Scientist: The target is a polymerase nucleotidyl transferase domain-containing protein from Clostridia: MTSNKKILNPKIWKVTRKYVQRLREKTIPIKTVILFGSQARGTAGEESDIDLLVVVEKLDRNIRETIIDEAYNVSLEEDVDLIALPCDIQEFTSPLFQADAFYRNVQNDGVVIR

The starting antibody Fv is: VH: QVQLVQSGAEVKKPGSSVKVSCKASGYTFLLSHIHWVRQAPGQGLEWMGWILALLDLSQYNEKFKGRVTITADKSTSTAYMELSSLRSEDTAVYYCARVAGGITYWGQGTTVTVSS VL: DIQMTQSPSSLSASVGDRVTITCKASQNVYSYLAWYQQKPGKAPKSLISSASRLVSGVPSRFSGSGSGTDFTLTISSLQPEDFATYFCQQYYQYPLTFGQGTKVEIK

Modelled complex:
Amino acid sequence: MTSNKKILNPKIWKVTRKYVQRLREKTIPIKTVILFGSQARGTAGEESDIDLLVVVEKLDRNIRETIIDEAYNVSLEEDVDLIALPCDIQEFTSPLFQADAFYRNVQNDGVVIR
Amino acid sequence: QVQLVQSGAEVKKPGSSVKVSCKASGYTFLLSHIHWVRQAPGQGLEWMGWILALLDLSQYNEKFKGRVTITADKSTSTAYMELSSLRSEDTAVYYCARVAGGITYWGQGTTVTVSS
Amino acid sequence: DIQMTQSPSSLSASVGDRVTITCKASQNVYSYLAWYQQKPGKAPKSLISSASRLVSGVPSRFSGSGSGTDFTLTISSLQPEDFATYFCQQYYQYPLTFGQGTKVEIK
């Protein structure tokens, strides 16, 4: 069970939900969006990045560009540093990815936004 | 600390099915791939498949295609492996497992004995 | 499927001996190889990941080496608690596959 009991800054919820809605409006085939890093751990300082893993059904150049461009647009609008890492479902479920220390951190600290 | 606790031993007749449970505790079940691996007596380990509860997504070793079903119950943080049309060569210890950062965390194993 | 072949299938050794177990993959798995220890009636336990990375809490007498298709697990000075069966496992691609095991017995 993903713990929605982790307390996120309300601004983080606002910004990340806004971003996800933008991606949905652009018909991005989102499987899940997971917040990780210091914001997810509850150790973020005032200038900490908002780090999102954006898992999609398929990832091509246009989808990747949209994910990144909308992260930039929302960052400007909300005066935050939103960093989106695009990932397709095949990579997300690969044995290499599961064994990676990055994925362990997502497993341990991640907060499901969508 | 991740702990994976499995259901108890089972004795089954050929042609029947078995469903083994694996309850996770101590952290996020939803974000973890739960693997199933079996070991026949005196034999090596054989990967059966995994489930990711977050997406209700699973993948199977094609060797077991059509006989194995792996499911999850998010509300109880429990994964299940069901093997149908059992035969004597399915006698084994069945393990659930989770991989994190190159370390595998195993359940205690469930002995399934198929005999007439 | 990637076949993993261990040798020897069993060996007898004394406390203090240096033990070497090999694992060969039927195709390149780069360094995506793990080693496990299993004692009778127990689940396997992780020893090595990424061919050579010692898992936290595992004694330093254990080491792993190799890449590509040829891998080695070494126990530099065998201890009484090391009598067990050892397995290699590739995690480069599905299906995940294991070696058939090497049983280390007391001489």

Where does it sit?

Colleague: Its heavy loops cover target Ile89, Phe92, Thr93, Gln98 to Gln107, and nearby strands, while its light loops meet Pro95 and Leu96. I number each chain sequentially and label antibody residues heavy or light; unlabelled residues are the target's. All structures and outcomes here are computed, not measured, and may be mistaken.

Scientist: What is expected of heavy p.Phe29Tyr, p.Leu30Asp and p.Leu31Tyr together?

Colleague: Predicted binding is impaired. Heavy Tyr31 adds hydrogen bonds to the Gly110 and Val112 backbones, but heavy Asp30 gives up leucine's packing against Met1 and Thr2, and heavy Leu54 loses Thr32 and Val112. Heavy 29 makes no lasting contact either way. The lost packing may outweigh the new bonds.

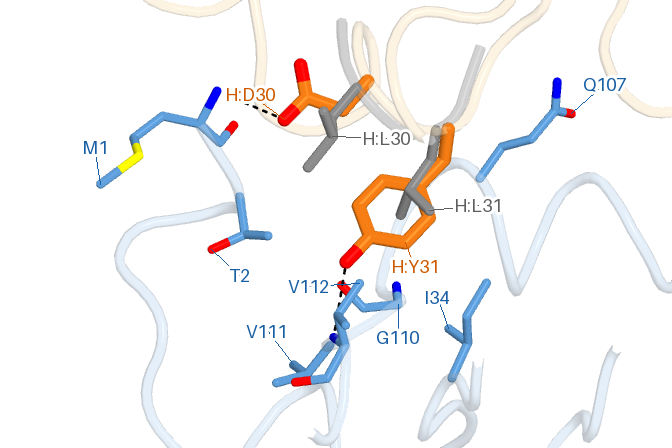
Heavy p.Leu31Tyr and p.Leu30Asp near Met1, Thr2, Gly110 and Val112, with old side chains gray, new ones orange and target residues blue. Throughout, dashed lines are the polar contacts of just the one model drawn; some don't hold up in repeat predictions, and the text doesn't count them.

Scientist: Would heavy p.Ile103Phe be expected to raise or lower binding?

Colleague: Probably neither. The isoleucine has no stable contact, and the phenylalanine only grazes Arg104.

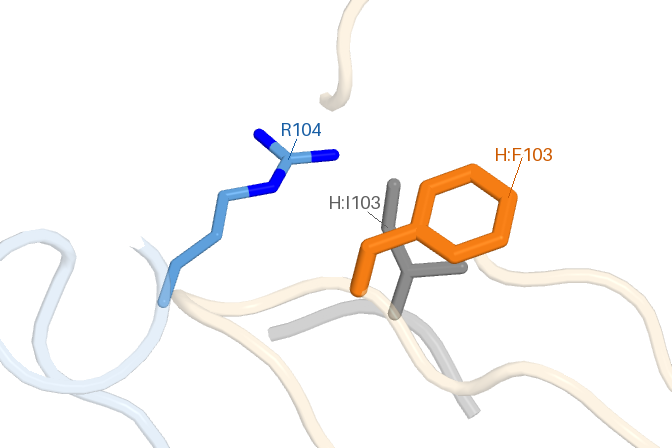
Heavy p.Ile103Phe beside target Arg104.

Scientist: Would light p.Tyr32Phe be preferred?

Colleague: No, the predictions are level. Either ring rests against Leu96, so the hydroxyl seems dispensable.

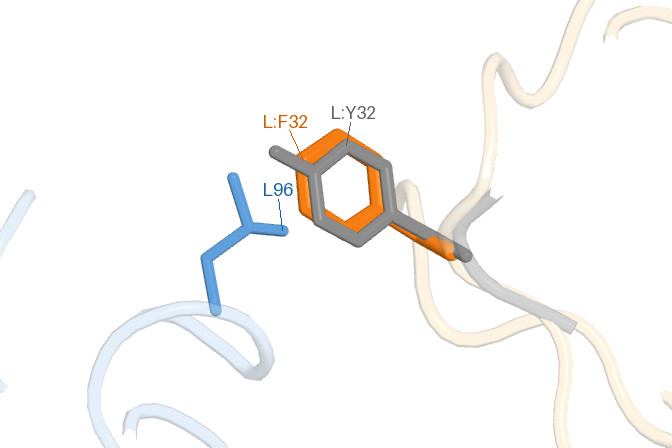
Light p.Tyr32Phe beside target Leu96.

Scientist: How should heavy p.His33Gln with p.Val99Tyr fare?

Colleague: Binding is predicted to improve, and this becomes the working design. Heavy Gln33 trades histidine's Tyr103 contacts for a hydrogen bond to the Thr93 backbone, keeping Gln98. Heavy Tyr99 loses valine's backbone bond to Gln107 but covers Gln98 as well as Ala99, and heavy Leu31 and Ser32 now bond to Gln107. The pair may fit this helical stretch more closely, though neither earns the credit alone.

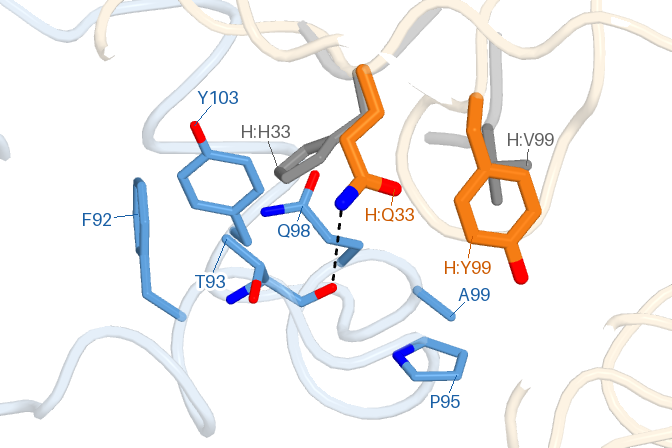
Heavy p.Val99Tyr and p.His33Gln near Thr93, Gln98, Ala99 and Tyr103.

Scientist: Which way would heavy p.Tyr27Arg, p.Leu31Val and p.Ser32His move predicted binding?

Colleague: Down, most likely. Heavy Arg27 reaches the Gln107 and Asn108 backbones, but heavy Val31 loses leucine's packing against Gln107 and its backbone bond to Tyr103. Heavy His32 replaces a hydrogen bond to Gln107 with packing. A looser hold on this helix may explain it.

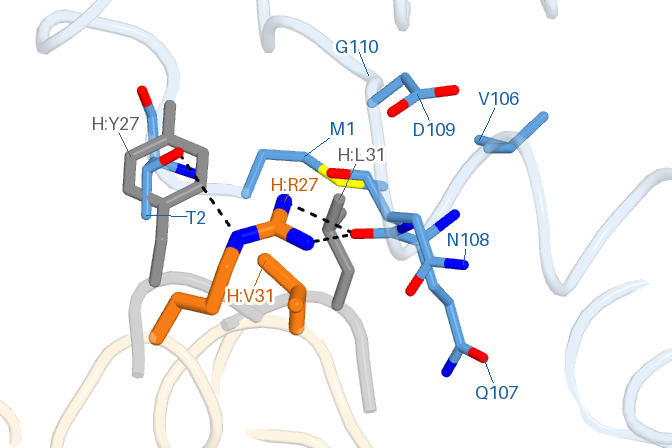
Heavy p.Leu31Val and p.Tyr27Arg near Met1, Gln107 and Asn108.

Scientist: Would heavy p.Gly26His with p.Gly102Ser beat the working design?

Colleague: No, they are predicted to tie. Heavy 26 loses a faint contact with Thr2, and heavy 102 only brushes Ala99 before and after.

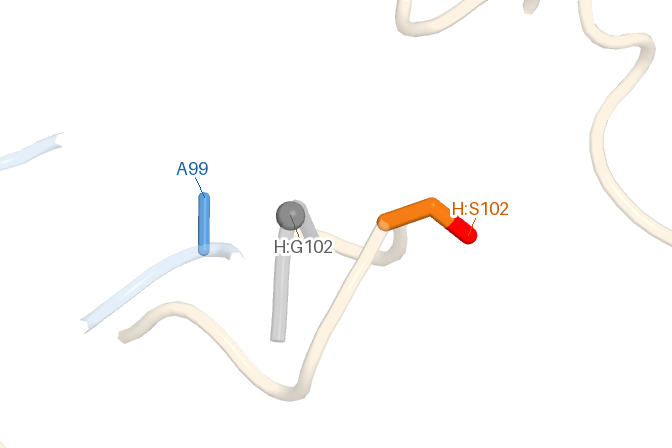
Heavy p.Gly102Ser beside target Ala99.

Scientist: What is the outlook for heavy p.Tyr99Val with p.Ala100Arg?

Colleague: Comparable binding is expected. Heavy Val99 keeps Ala99 but loses Gln98, while heavy Arg100 extends beyond alanine's reach to lie along Arg104 and hydrogen-bond to Asn108. These may cancel, or the tyrosine may matter little.

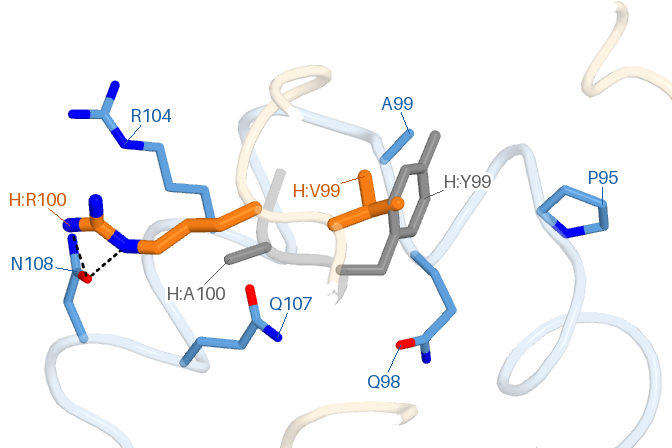
Heavy p.Tyr99Val and p.Ala100Arg near Gln98, Ala99, Arg104 and Asn108.

Scientist: Would heavy p.Leu55Ser, p.Leu57Ile and p.Ile103Tyr be expected to strengthen or weaken binding?

Colleague: It would likely stay unchanged. Heavy Ser55 surrenders leucine's packing against Lys31, Thr32, Ile89 and Phe92, but heavy Leu54 picks up Phe92, perhaps compensating. Heavy Ile57 keeps Ile89, and heavy 103 stays out of contact.

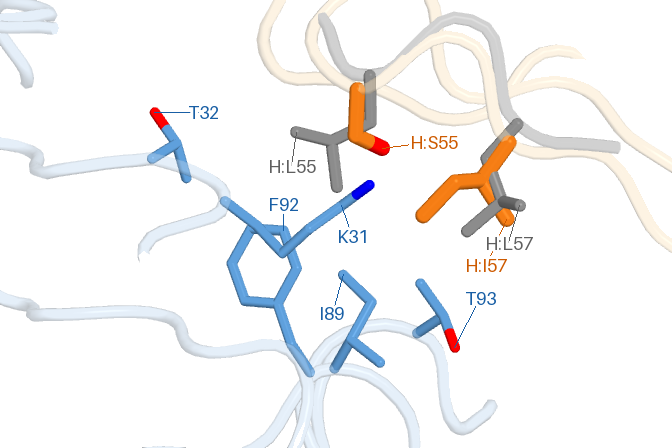
Heavy p.Leu55Ser and p.Leu57Ile near Lys31, Thr32, Ile89 and Phe92.

Scientist: Is light p.Ser31Lys preferable?

Colleague: No, neither is predicted to bind better. Both side chains stay clear of the target.

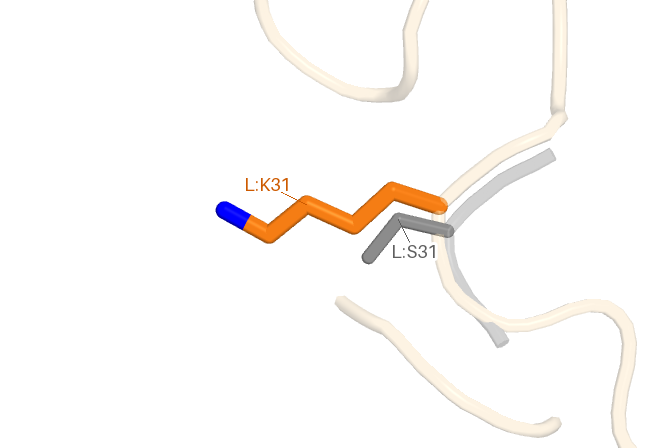
Light p.Ser31Lys, with no target residue close enough to draw.

Scientist: What is expected of heavy p.Ile103Phe on the present working design?

Colleague: Predicted binding improves, so it is carried forward. Neither side chain holds a contact, but heavy Leu31 regains Ile34 and Gly110, and heavy Arg98 bonds to Asn108. The effect may be indirect, through loop shape, and may depend on heavy Gln33 and Tyr99, which were absent when this mutation was neutral.

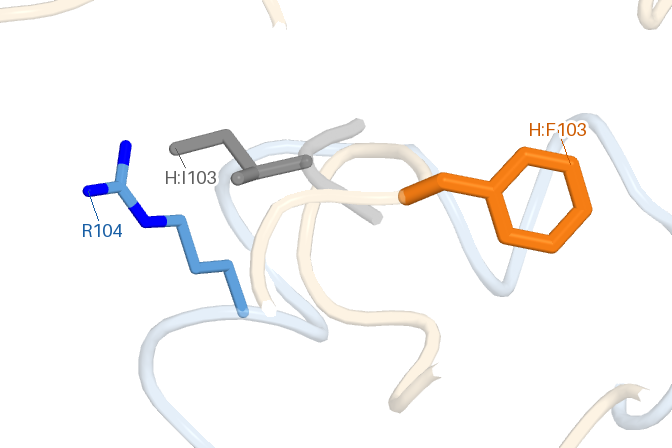
Heavy p.Ile103Phe with target Arg104.

Scientist: Would heavy p.Thr28Met with p.Leu31Tyr be predicted to raise or lower binding?

Colleague: Lower it sharply, most likely. Heavy Met28 loses threonine's hydrogen bond to Asn4. Heavy Tyr31 bonds to the Gly110 backbone and reaches Val112, while heavy Leu54 again loses Thr32 and Val112. Both candidates with this tyrosine show that loss, suggesting the ring displaces its neighbour.

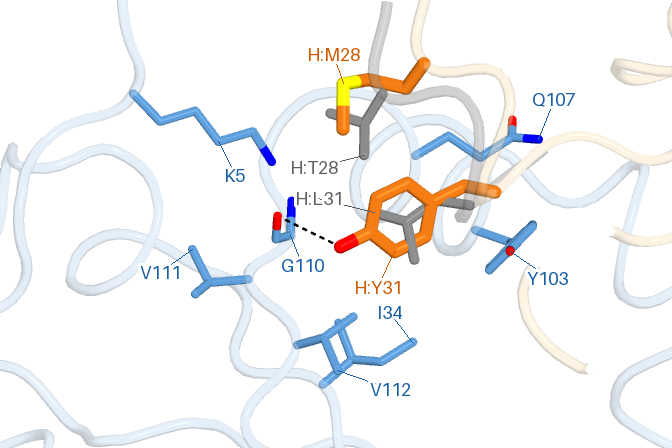
Heavy p.Leu31Tyr and p.Thr28Met near Ile34, Gln107, Gly110 and Val112.

Scientist: Would heavy p.Leu57Phe be favored?

Colleague: No, the working design is predicted to bind better. Leucine sits against Ile89, whereas the ring shifts to Thr93. A branched aliphatic side chain seems to suit Ile89, as isoleucine also keeps that contact.

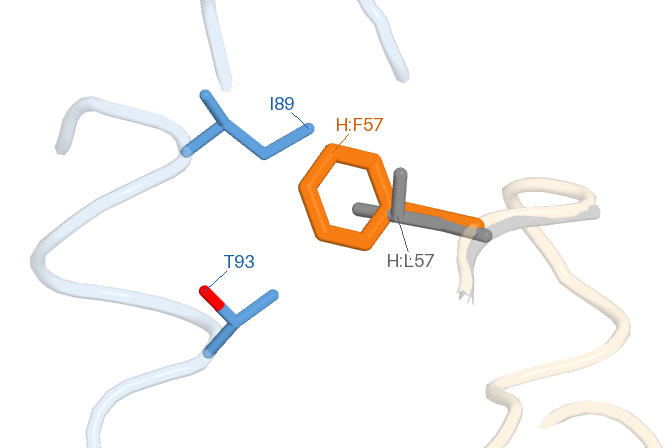
Heavy p.Leu57Phe near Ile89 and Thr93.

Scientist: How should heavy p.Leu31Ser and p.Leu55Lys with light p.Tyr94Gln fare?

Colleague: Binding is expected to be severely impaired. No reliable pose emerges, so the new contacts are unknown. The mutations remove side chains covering Ile34, Phe92 and Pro95, and could put a positive charge beside Lys31. Any of these might be responsible.

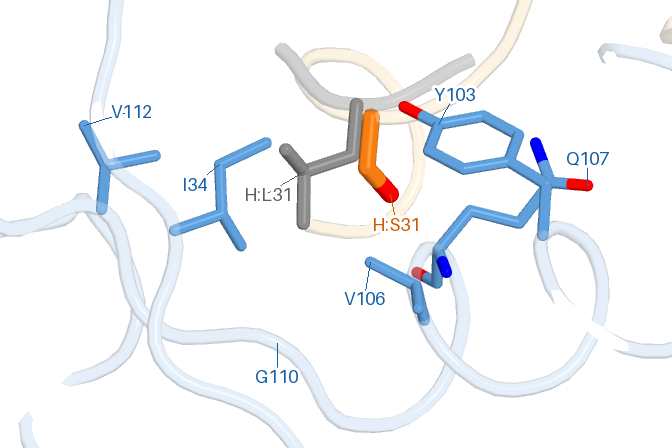
Heavy p.Leu31Ser laid onto the earlier design's pose, near Ile34, Tyr103, Gln107 and Gly110.

Scientist: Which way would heavy p.Leu55Arg with light p.Tyr92Arg take predicted binding?

Colleague: Far down, most likely, again with an uncertain pose. Light Tyr92 only skims Pro95 and Leu96, whereas heavy Leu55 lies among Lys31, Ile89 and Phe92. Since serine is tolerated at heavy 55, a long cation may be the trouble, though the light mutation could contribute.

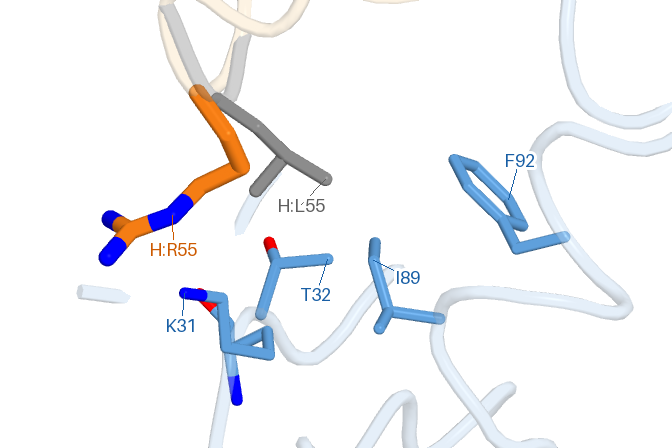
Heavy p.Leu55Arg near Lys31, Thr32, Ile89 and Phe92.

Scientist: Would heavy p.Ser32Phe, p.Ser58Ala and p.Thr104Asp be preferred?

Colleague: Yes, they are predicted to bind better, and all are kept. Heavy Phe32 lies against Gln107 in place of serine's hydrogen bond. Heavy Asp104 comes just within reach of Arg104, a possibly helpful opposite charge, and heavy 58 makes no contact. Heavy Tyr99 gains Pro95 and heavy Leu54 gains Phe92, although heavy Leu31 loses Ile34 and Gly110. No single mutation can be credited.

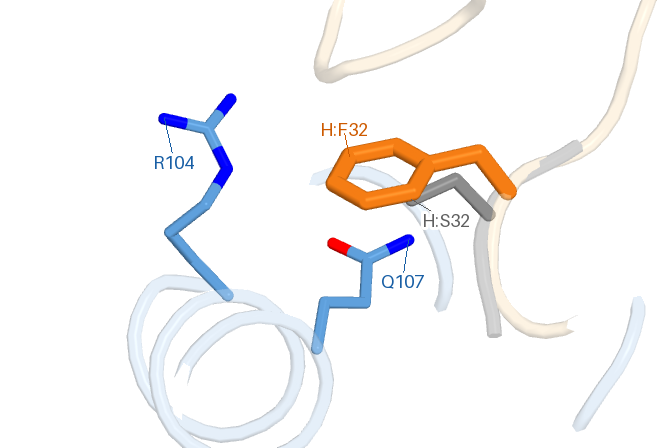
Heavy p.Ser32Phe near Arg104 and Gln107.

Scientist: Which design is best overall?

Colleague: That one, predicted to bind far better than the start. It carries heavy p.Ser32Phe, p.His33Gln, p.Ser58Ala, p.Val99Tyr, p.Ile103Phe and p.Thr104Asp: VH: QVQLVQSGAEVKKPGSSVKVSCKASGYTFLLFQIHWVRQAPGQGLEWMGWILALLDLAQYNEKFKGRVTITADKSTSTAYMELSSLRSEDTAVYYCARYAGGFDYWGQGTTVTVSS VL: DIQMTQSPSSLSASVGDRVTITCKASQNVYSYLAWYQQKPGKAPKSLISSASRLVSGVPSRFSGSGSGTDFTLTISSLQPEDFATYFCQQYYQYPLTFGQGTKVEIK

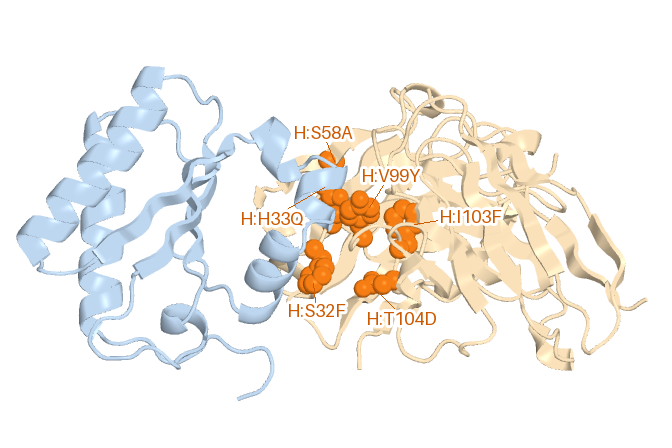
The final complex, target pale blue and binder pale orange, with side chains that differ from the start as orange spheres.

Scientist: So what does this target want?

Colleague: The predictions favor a largely hydrophobic surface anchored by backbone hydrogen bonds. Heavy leucines 52, 54, 55 and 57 cover Ile89, Phe92 and the adjoining strands. Heavy Leu31 and Phe32 hold Gln107, while heavy Gln33 and Tyr99 bond to the Thr93 and Pro95 backbones. Aromatic rings at light 32, 91 and 94 cover Leu96, Ala99 and Pro95, and phenylalanine at heavy 103 may help indirectly.

They disfavor a ring at heavy 57 and, judging only from combined mutations, replacing heavy Leu31 or putting a positive charge at heavy 55. Extra hydrogen bonds do not seem to repay displaced packing.